# Fitting a nanobody to a DUF2811 protein

A phenylalanine in a loop near the end of the target's chain was the landmark of this binding site. Side chains from the starting nanobody's framework and its binding loops (CDRs) gathered around that ring. The target was a DUF2811 domain-containing protein from Leptolyngbyaceae, and the sequence used may represent one domain of it.

Target sequence: MITTSISTIVEVKEPLHSALQRFLDTHSDWDQDRLLNAALSLFLLQNSQTREPDAARIYLDSIFKHPAEDL

Starting nanobody: QVQLVESGGGLVQAGGSLRLSCAASGRTSSIFIMGWFRQAPGKERESVAAILLDYGVTHYADSVKGRFTISRDNSKNTVYLQMNSLKPEDTAVYYCAALAELVVGPGGSFDYWGQGTQVTVSS

Here is the predicted structure of the unmutated complex.
Amino acid sequence: MITTSISTIVEVKEPLHSALQRFLDTHSDWDQDRLLNAALSLFLLQNSQTREPDAARIYLDSIFKHPAEDL
Amino acid sequence: QVQLVESGGGLVQAGGSLRLSCAASGRTSSIFIMGWFRQAPGKERESVAAILLDYGVTHYADSVKGRFTISRDNSKNTVYLQMNSLKPEDTAVYYCAALAELVVGPGGSFDYWGQGTQVTVSS
């Protein structure tokens, strides 16, 4: 199943953004999009009062290594 | 805590089918995800399929989509991997694995692993 992506703008606290860049620099199989979708989906799964099957799918997909994608 | 036992491996001709089972015992109520991984000689271990037990949501490697199906029994203590249209390149040791803590992190390390079951697909 192909999921449509939405682009949005958020502000990230400078110390957190620095930590994010260090993480990405040392973990080549992660990128910012993968990380943010994994974190957001996990937060929703852990905190939503209703079932979130789309978040569950996005989370599950995010925890596995993916081969490099050609687009 | 959790012990995983695989069964159902064996030798099968190309185009054939095989069904793997993985039974979890011990503290099974703590398991969120169960999955199958495989490792062929000289290759890195790779993910094959996984299921988020509570939701029933599944994930498959591209190489097996449409041919393999992961499922669970009603107790959610046993998962199955139905492998159809098998190819020689599917030959590997297949491992069952379980994740007892939802985390976001590198490596995708699962907490518990079975001993593995050999699947051999002859041409």
């Amino acid at each position: 199943m192909i999921t449509t992506s939405i682009s949005t703008i958020v502000e990230v606290k400078e110390p957190l953004h620095s930590a994010l860049q260090r993480f990405l620099d040392t973990h080549s199989d992660w990128d910012q999009d993968r990380l943010l979708n994994a974190a957001l989906s996990l937060f929703l799964l852990q905190n939503s009062q209703t079932r979130e099957p789309d978040a569950a799918r996005i989370y599950l997909d995010s925890i596995f290594k993916h081969p490099a994608e050609d687009l | 805590q959790v012990q995983l036992v695989e069964s159902g491996g064996g030798l099968v001709q190309a185009g054939g089918s095989l069904r793997l089972s993985c039974a979890a015992s011990g503290r099974t109520s703590s398991i969120f995800i169960m999955g199958w991984f495989r490792q062929a000689p000289g290759k890195e271990r790779e993910s094959v399929a996984a299921i988020l037990l509570d939701y029933g949501v599944t994930h498959y490697a591209d190489s097996v989509k449409g041919r393999f199906t992961i499922s669970r029994d009603n107790s959610k203590n046993t998962v199955y991997l139905q492998m159809n249209s098998l190819k020689p390149e599917d030959t590997a040791v297949y491992y069952c694995a379980a994740l007892a803590e939802l985390v976001v992190g590198p490596g995708g390390s699962f907490d518990y692993w079975g001993q593995g079951t050999q699947v051999t697909v002859s041409s």

Nothing here was measured; every structure and outcome is a prediction. Each design was made from the best one so far, called the parent, and compared with it. Edited residues always belong to the binder, and numbering runs sequentially along each chain rather than following an antibody scheme.

## CDR2 and the surface around target Arg51

The first design changed tyrosine 55 to arginine. This CDR2 tyrosine lay against target Leu45, Arg51, Glu52, Pro53 and Ala56, and hydrogen-bonded to the Glu52 backbone. The design ranked lower than its parent, and no reliable model of the complex emerged. A flexible, charged chain probably filled this niche less well than a flat ring, and target Arg51 may have repelled it.

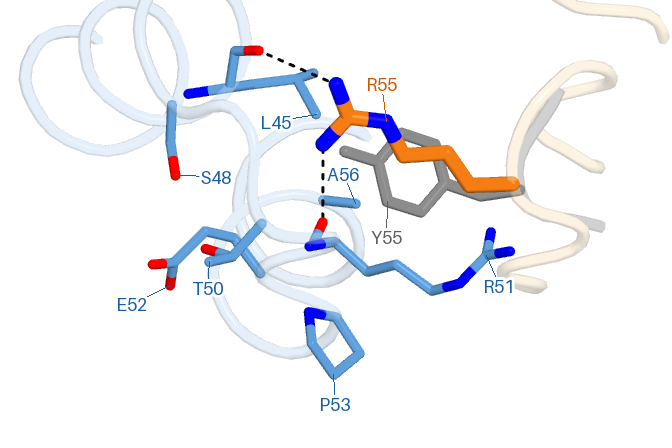
Tyrosine 55 to arginine near target Leu45, Arg51, Glu52 and Pro53, with the old side chain gray, the new one orange and target residues blue. Here and below, any dashes link polar atoms that lie close in one sampled model; the text counts only contacts that most of the models share.

The next design combined threonine 58 to alanine and histidine 59 to threonine in CDR2 with leucine 99 to phenylalanine and valine 104 to threonine in CDR3. The Thr58 backbone had hydrogen-bonded to target Arg57, while His59 touched target Leu60 and Phe64 and bonded to Asp61. Leu99 grazed target Tyr59 and Ile63, and Val104 rested on target Trp30, Ala38 and Leu42. The set was predicted to be deleterious, with no dependable binding arrangement. Losing the histidine ring or bringing a hydroxyl into a nonpolar patch could have contributed.

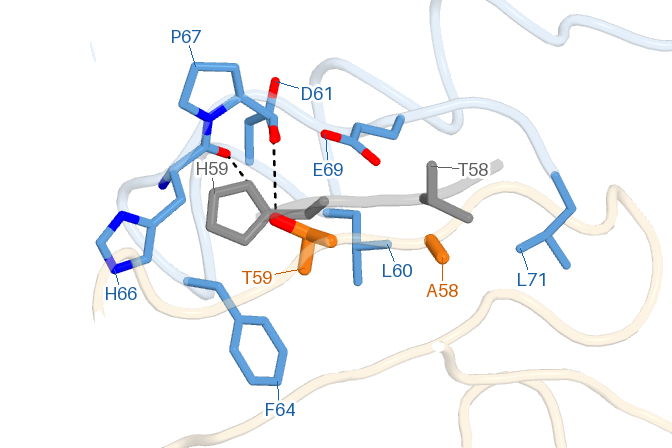
Histidine 59 to threonine and threonine 58 to alanine, near target Leu60, Asp61 and Phe64.

Another design changed tyrosine 55 to tryptophan, valine 57 to tyrosine, leucine 99 to isoleucine and leucine 102 to tyrosine. Beside the Tyr55 niche, Val57 had contacted target Ala56 and Arg57, while Leu102 in CDR3 met target Leu42 and Tyr59. These edits were predicted to weaken binding, and the nanobody's placement became uncertain. Three larger aromatic side chains may have been more than the surface could accommodate.

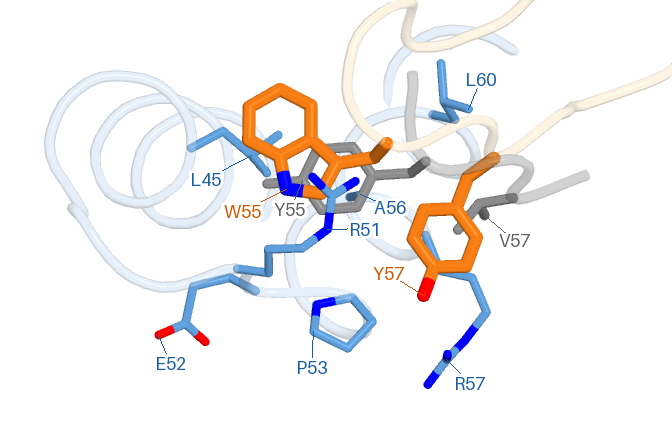
Tyrosine 55 to tryptophan and valine 57 to tyrosine, with target Leu45, Pro53, Ala56 and Arg57.

Leucine 52 to tyrosine, aspartate 54 to proline, tyrosine 55 to isoleucine and leucine 102 to isoleucine came together. In CDR2, Leu52 had leaned on target Ala56, and Asp54 held target Arg51 through a salt bridge and a backbone hydrogen bond. This design ranked lower and gave no trustworthy complex. Proline restricts the backbone and isoleucine branches close to it, so altered loop shapes were one possible cause.

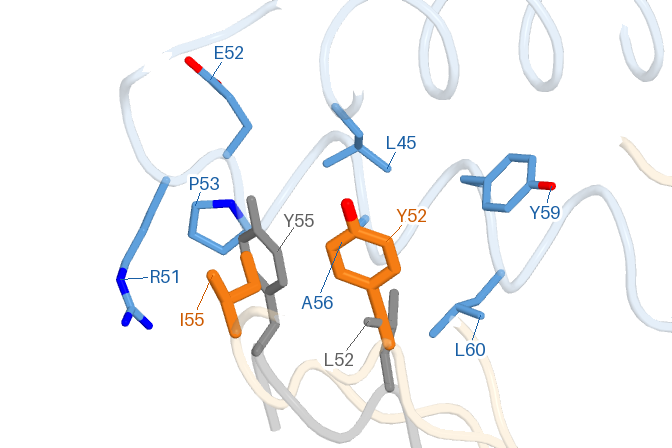
Tyrosine 55 to isoleucine and leucine 52 to tyrosine, with target Leu45, Ala56, Tyr59 and Leu60.

## The edge of CDR3

Serine 109 to glutamate put a negative charge at a CDR3 position with no steady target contact. It was predicted to be neutral, and the parent was kept. The glutamate found no partner, while the binder's framework Phe37 lost contact with target Phe64 at no evident cost.

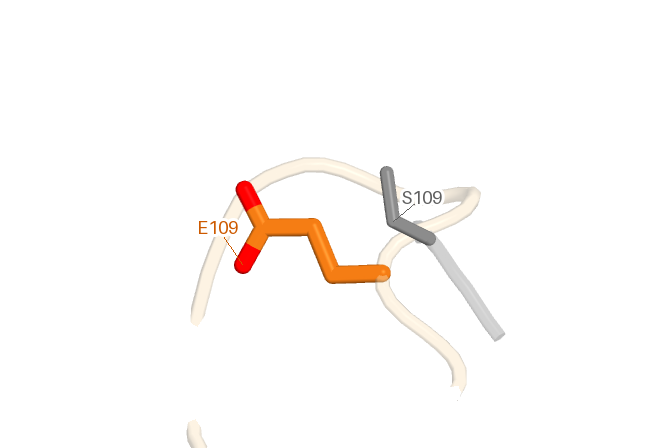
Serine 109 to glutamate, with no target residue close enough to draw.

Serine 109 to asparagine placed an uncharged amide at the same unengaged position. The ranking was essentially unchanged, so serine stayed. Asparagine also made no lasting contact, suggesting that this position tolerated different polar side chains because it lay clear of the target.

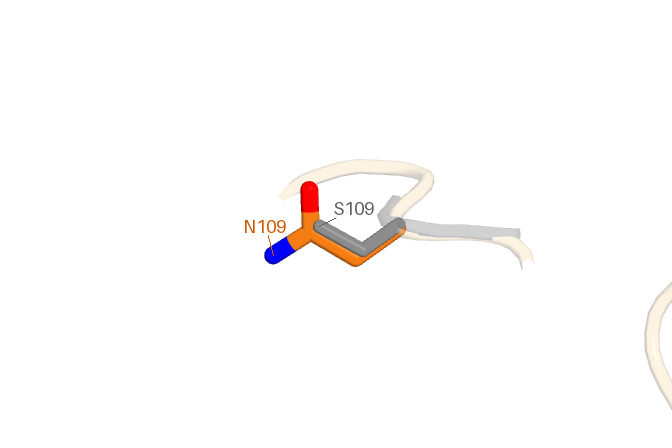
Serine 109 to asparagine, with no target residue within drawing range.

## CDR2 and its CDR3 neighbours along the target helices

Tyrosine 55 to phenylalanine was paired with glycine 108 to serine, in CDR3. The tyrosine had supplied both a ring and a hydrogen bond, whereas the glycine only brushed target Ile63. The pair was predicted to be neutral and was not adopted. Binder Phe55 kept all the packing but lost the bond to the target Glu52 backbone, and Ser108 made no steady contact. The ring therefore seemed to matter more than its hydroxyl.

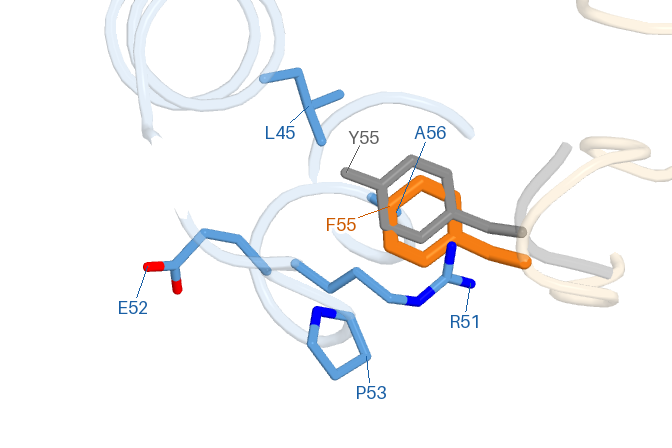
Tyrosine 55 to phenylalanine among target Leu45, Arg51, Glu52, Pro53 and Ala56.

The following design carried tyrosine 55 to histidine, valine 57 to glutamine, valine 103 to phenylalanine and glycine 107 to arginine. In CDR3, the Val103 backbone had hydrogen-bonded to target Tyr59, and Gly107 had just reached target Asp29. The combination ranked lower, without a well-defined complex. More polar side chains at positions 55 and 57 may have suited the surface around target Ala56 poorly, though the added CDR3 bulk could equally have mattered.

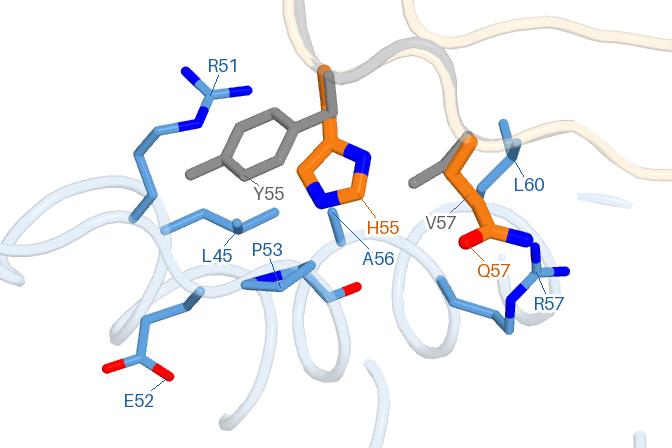
Tyrosine 55 to histidine and valine 57 to glutamine, laid onto the parent's pose beside target Pro53, Ala56 and Arg57.

Tyrosine 55 to leucine, made alone, replaced the ring beside target Leu45 and Pro53 with a branched hydrocarbon. It was predicted to weaken binding, and the contacts could not be assigned reliably. Set beside the phenylalanine result, this suggested that hydrophobicity was insufficient: the niche seemed to need a ring's reach and flat face.

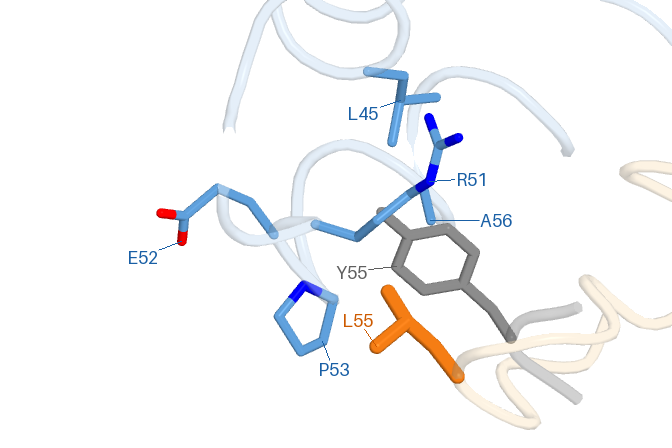
Tyrosine 55 to leucine, with target Leu45, Arg51, Glu52, Pro53 and Ala56.

Next came aspartate 54 to serine, tyrosine 55 to threonine, histidine 59 to tyrosine and valine 104 to isoleucine. The old residues' target partners included Arg51, Pro53, Asp61 and Trp30, respectively. Together the edits were predicted to be deleterious, leaving the binding mode unresolved. Removing the ring at position 55 might have been enough, so the result said little about the other edits.

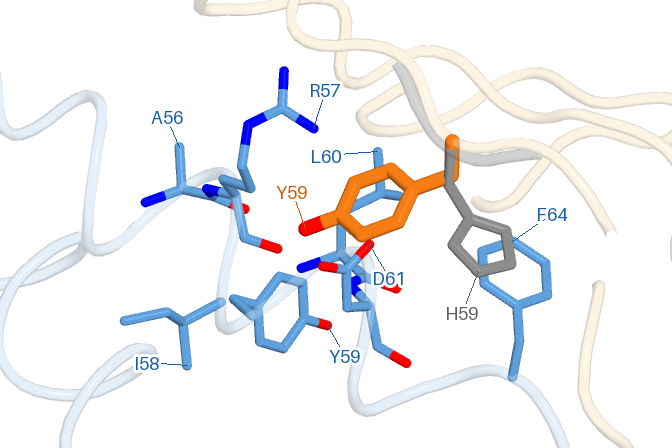
Histidine 59 to tyrosine, laid onto the parent's pose near target Leu60, Asp61 and Phe64.

Aspartate 54 to glutamate lengthened the acid that paired with target Arg51. The design ranked about level with the parent, which was retained. Glu54 scarcely reached the arginine, and both the salt bridge and the backbone hydrogen bond were gone. That pairing probably contributed little, as is common when water competes for charged groups.

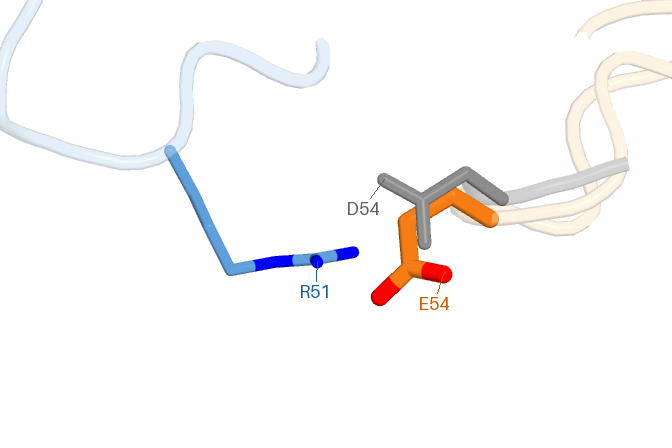
Aspartate 54 to glutamate beside target Arg51.

## CDR3 beside target Trp30

Glycine 105 to arginine added a long side chain where CDR3 had only skimmed target Trp30. The edit was predicted to be beneficial, and this design became the parent. Arg105 itself made no steady target contact. Elsewhere, binder Ile33 in CDR1 gained packing against target Tyr59, and the backbones of binder Leu102 and Pro106 formed hydrogen bonds to target Gln46 and Trp30, respectively. Binder Val104 lost contact with target Leu42, as did Pro106 with target His27. Replacing a flexible glycine may have favored a different loop shape, an indirect effect that need not have depended on charge.

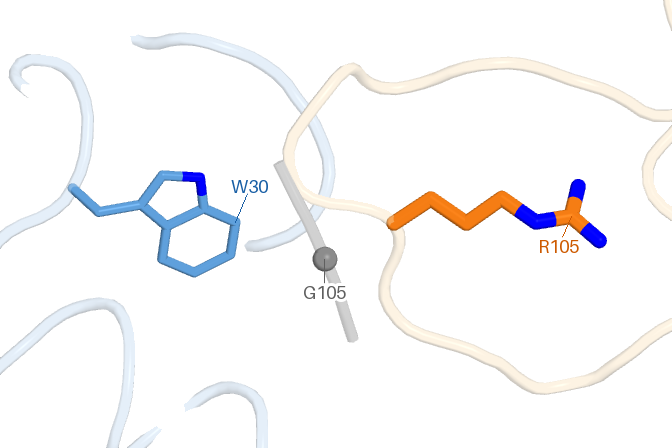
Glycine 105 to arginine, with target Trp30.

## The cradle around target Phe64

Alanine 50 to isoleucine enlarged a CDR2 residue that sat against target Phe64. The design ranked lower than the new parent. Ile50 still touched the ring, and binder Val104 gained contact with target Ile63. However, framework Ser47 parted from target Phe64, Ile33 left target Leu60, and Pro106 lost its hydrogen bond to target Trp30. The extra bulk probably wedged neighbouring surfaces apart.

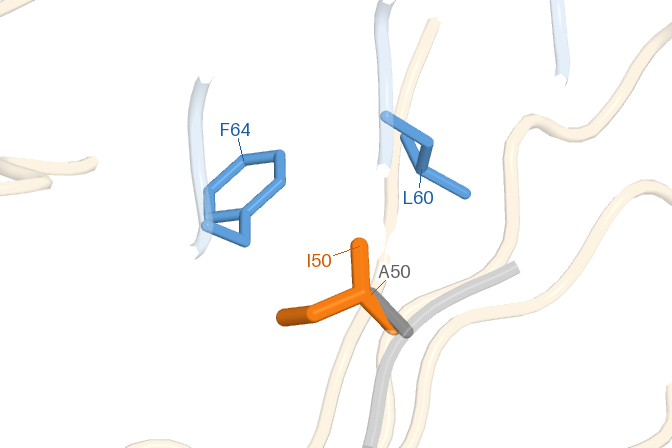
Alanine 50 to isoleucine beside target Leu60 and Phe64.

## Around target Gln46, Arg51 and Tyr59

Threonine 58 to serine was combined with leucine 102 to serine. In this parent, Thr58 only grazed target Leu60, while Leu102 lay against target Tyr59 and bonded through its backbone to target Gln46. The pair was predicted to be strongly deleterious, and no credible complex was obtained. Exchanging a packed leucine for a small polar residue seemed the likelier cause, although neither edit was tested alone.

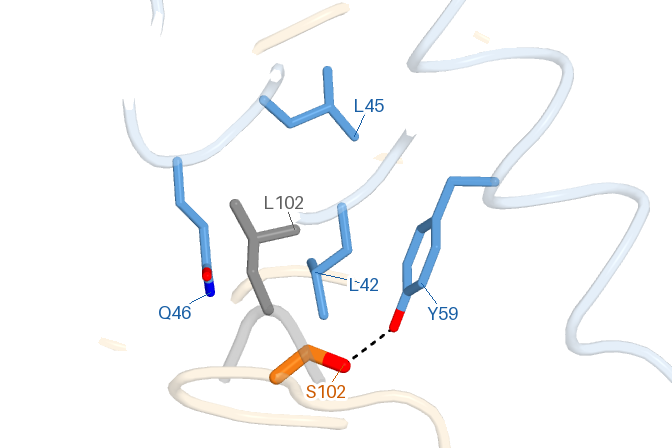
Leucine 102 to serine, with target Leu42, Leu45, Gln46 and Tyr59.

Tyrosine 55 to arginine was then repeated on the Arg105 parent, where the tyrosine still had its original contacts. Again it ranked lower. This time the contacts could be read: Arg55 touched target Leu45 and hydrogen-bonded to the backbones of target Leu45 and Arg51, but no longer covered Glu52, Pro53 or Ala56. Binder Asp54 lost its salt bridge, while His59 gained packing against target Asp61. New hydrogen bonds apparently did not repay the loss of the ring's broad contact.

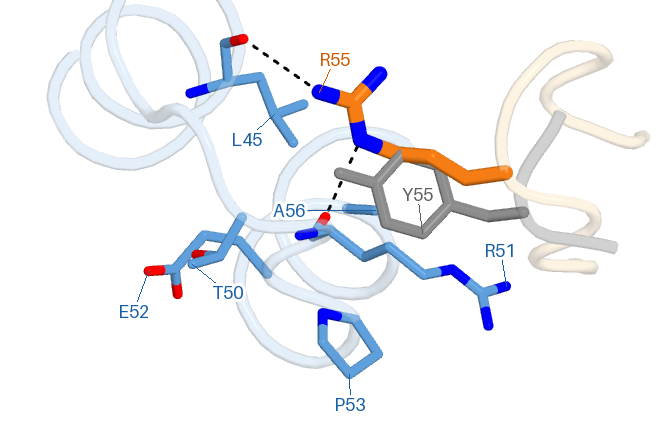
Tyrosine 55 to arginine, with target Leu45, Thr50, Arg51 and Glu52.

Leucine 99 to methionine altered a CDR3 residue in marginal contact with target Tyr59. Weaker binding was predicted. Methionine made the same faint contact, but the rest of the loop changed partners. Binder Gly107 gained a backbone-to-backbone hydrogen bond with target Ile63, while the bonds to target Gln46 and Trp30 disappeared and Pro106 left target Phe23. Leucine may therefore have served mainly to support the loop's shape.

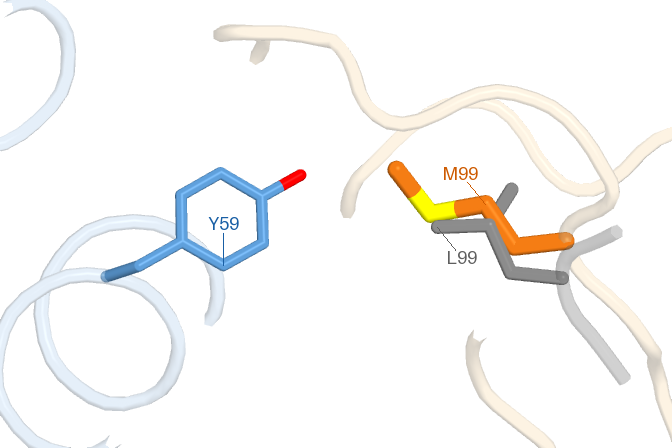
Leucine 99 to methionine near target Tyr59.

Aspartate 54 to methionine and leucine 102 to arginine changed, respectively, the partner of target Arg51 and the residue engaging target Gln46 and Tyr59. This design ranked far lower, and the nanobody could not be placed with confidence. Since the Asp54 salt bridge had earlier seemed dispensable, a charge in the leucine's largely nonpolar surroundings was the more plausible problem, though the methionine could have contributed.

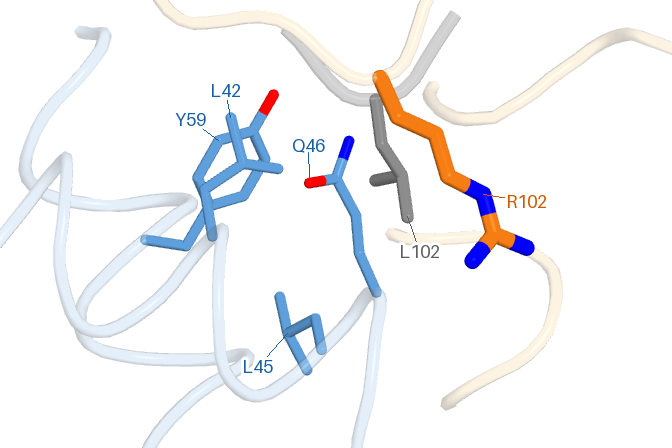
Leucine 102 to arginine, with target Leu42, Leu45, Gln46 and Tyr59.

## CDR3 between target Trp30 and Phe64

Phenylalanine 32 to lysine in CDR1 accompanied valine 104 to isoleucine, proline 106 to serine and glycine 108 to leucine in CDR3. Phe32 had no steady target contact, and Val104 touched target Trp30, Ala38 and Tyr59. Pro106 lay against target Phe23 and Trp30, bonding to the latter through its backbone, while Gly108 brushed target Ile63. The combination was predicted to strengthen binding, and all four edits passed into the new parent.

Ile104 contacted target Trp30, Ala38, Ala39 and Leu42, and Leu108 joined the group around target Phe64. Ser106 kept the contact with target Phe23 and the backbone bond, while Lys32 stayed unengaged. Binder Leu102 gained target Leu45 but lost its bond to Gln46; the Asp54 salt bridge and the contact between Ile33 and target Tyr59 also went. Fuller hydrophobic packing plausibly outweighed these losses, but no single edit could be credited.

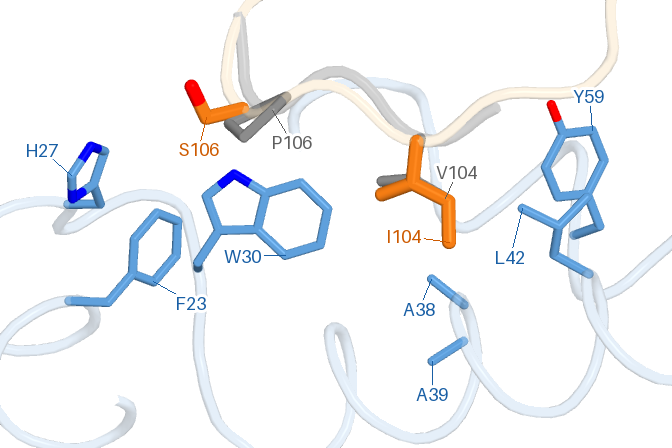
Valine 104 to isoleucine and proline 106 to serine, with target Phe23, Trp30, Ala38, Ala39 and Leu42.

Glycine 107 to proline and serine 109 to glutamate changed the residues flanking binder Leu108, neither of which steadily touched the target. The design ranked far higher, and both edits were kept. Neither new residue made a lasting contact. Binder Ile33 regained target Tyr59, and Ser106 now hydrogen-bonded to target Trp30 through its side chain instead of its backbone. These small shifts did not explain so large a gain. Proline may have stiffened the loop in a suitable shape, but glutamate had been neutral only in a different parent, so its share remained unknown.

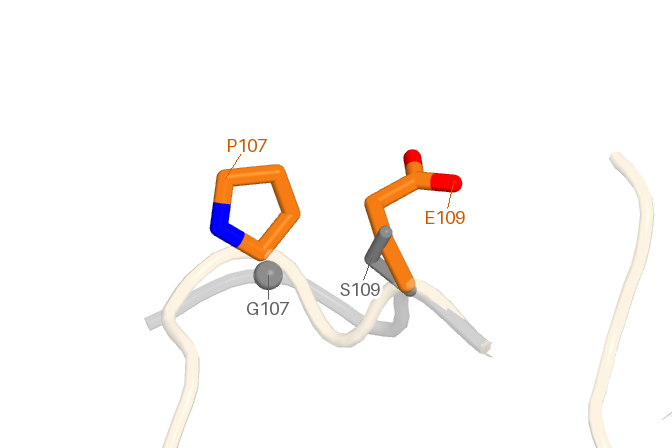
Glycine 107 to proline and serine 109 to glutamate, with no target residue near enough to draw.

## The whole interface

That design was the best overall, ranking far higher than the start, with a confidently predicted interface. It carried Lys32, Ile104, Arg105, Ser106, Pro107, Leu108 and Glu109 as new residues.

Final nanobody: QVQLVESGGGLVQAGGSLRLSCAASGRTSSIKIMGWFRQAPGKERESVAAILLDYGVTHYADSVKGRFTISRDNSKNTVYLQMNSLKPEDTAVYYCAALAELVIRSPLEFDYWGQGTQVTVSS

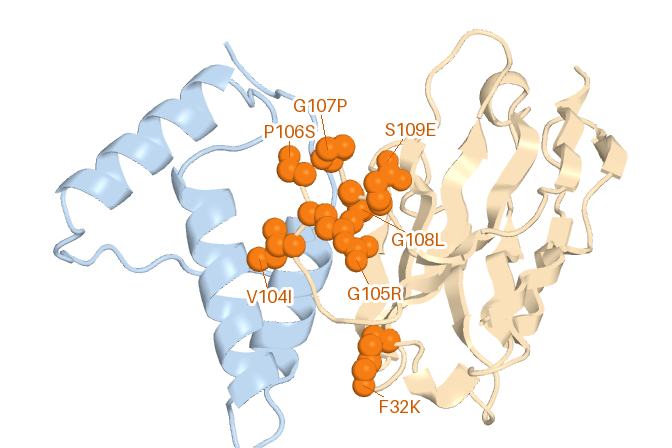
The final complex, with the target pale blue, the binder pale orange and side chains that differ from the start as orange spheres.

The predictions favored a largely hydrophobic interface. In CDR2, that meant tyrosine or phenylalanine at position 55 beside target Leu45 and Pro53, with Leu52 and Val57 retained against target Ala56. Around target Phe64, the favored binder kept a small Ala50 alongside Ser47, His59, Leu108 and Phe110, with the histidine also bonding to target Asp61. Binder Ile33 and Leu102 supplied nonpolar contact with target Tyr59, which also bonded to the Val103 backbone. At target Trp30, the best design offered a branched hydrophobic Ile104 and a hydrogen-bonding Ser106, within a CDR3 that had fewer glycines and was probably less flexible.

The predictions argued against arginine or leucine at position 55, isoleucine's bulk at 50, methionine at 99 and, on the evidence of paired edits, polar or charged side chains at 102. They tolerated losing the salt bridge to target Arg51, and favored designs that kept the nonpolar surface closely covered and placed new charges away from it.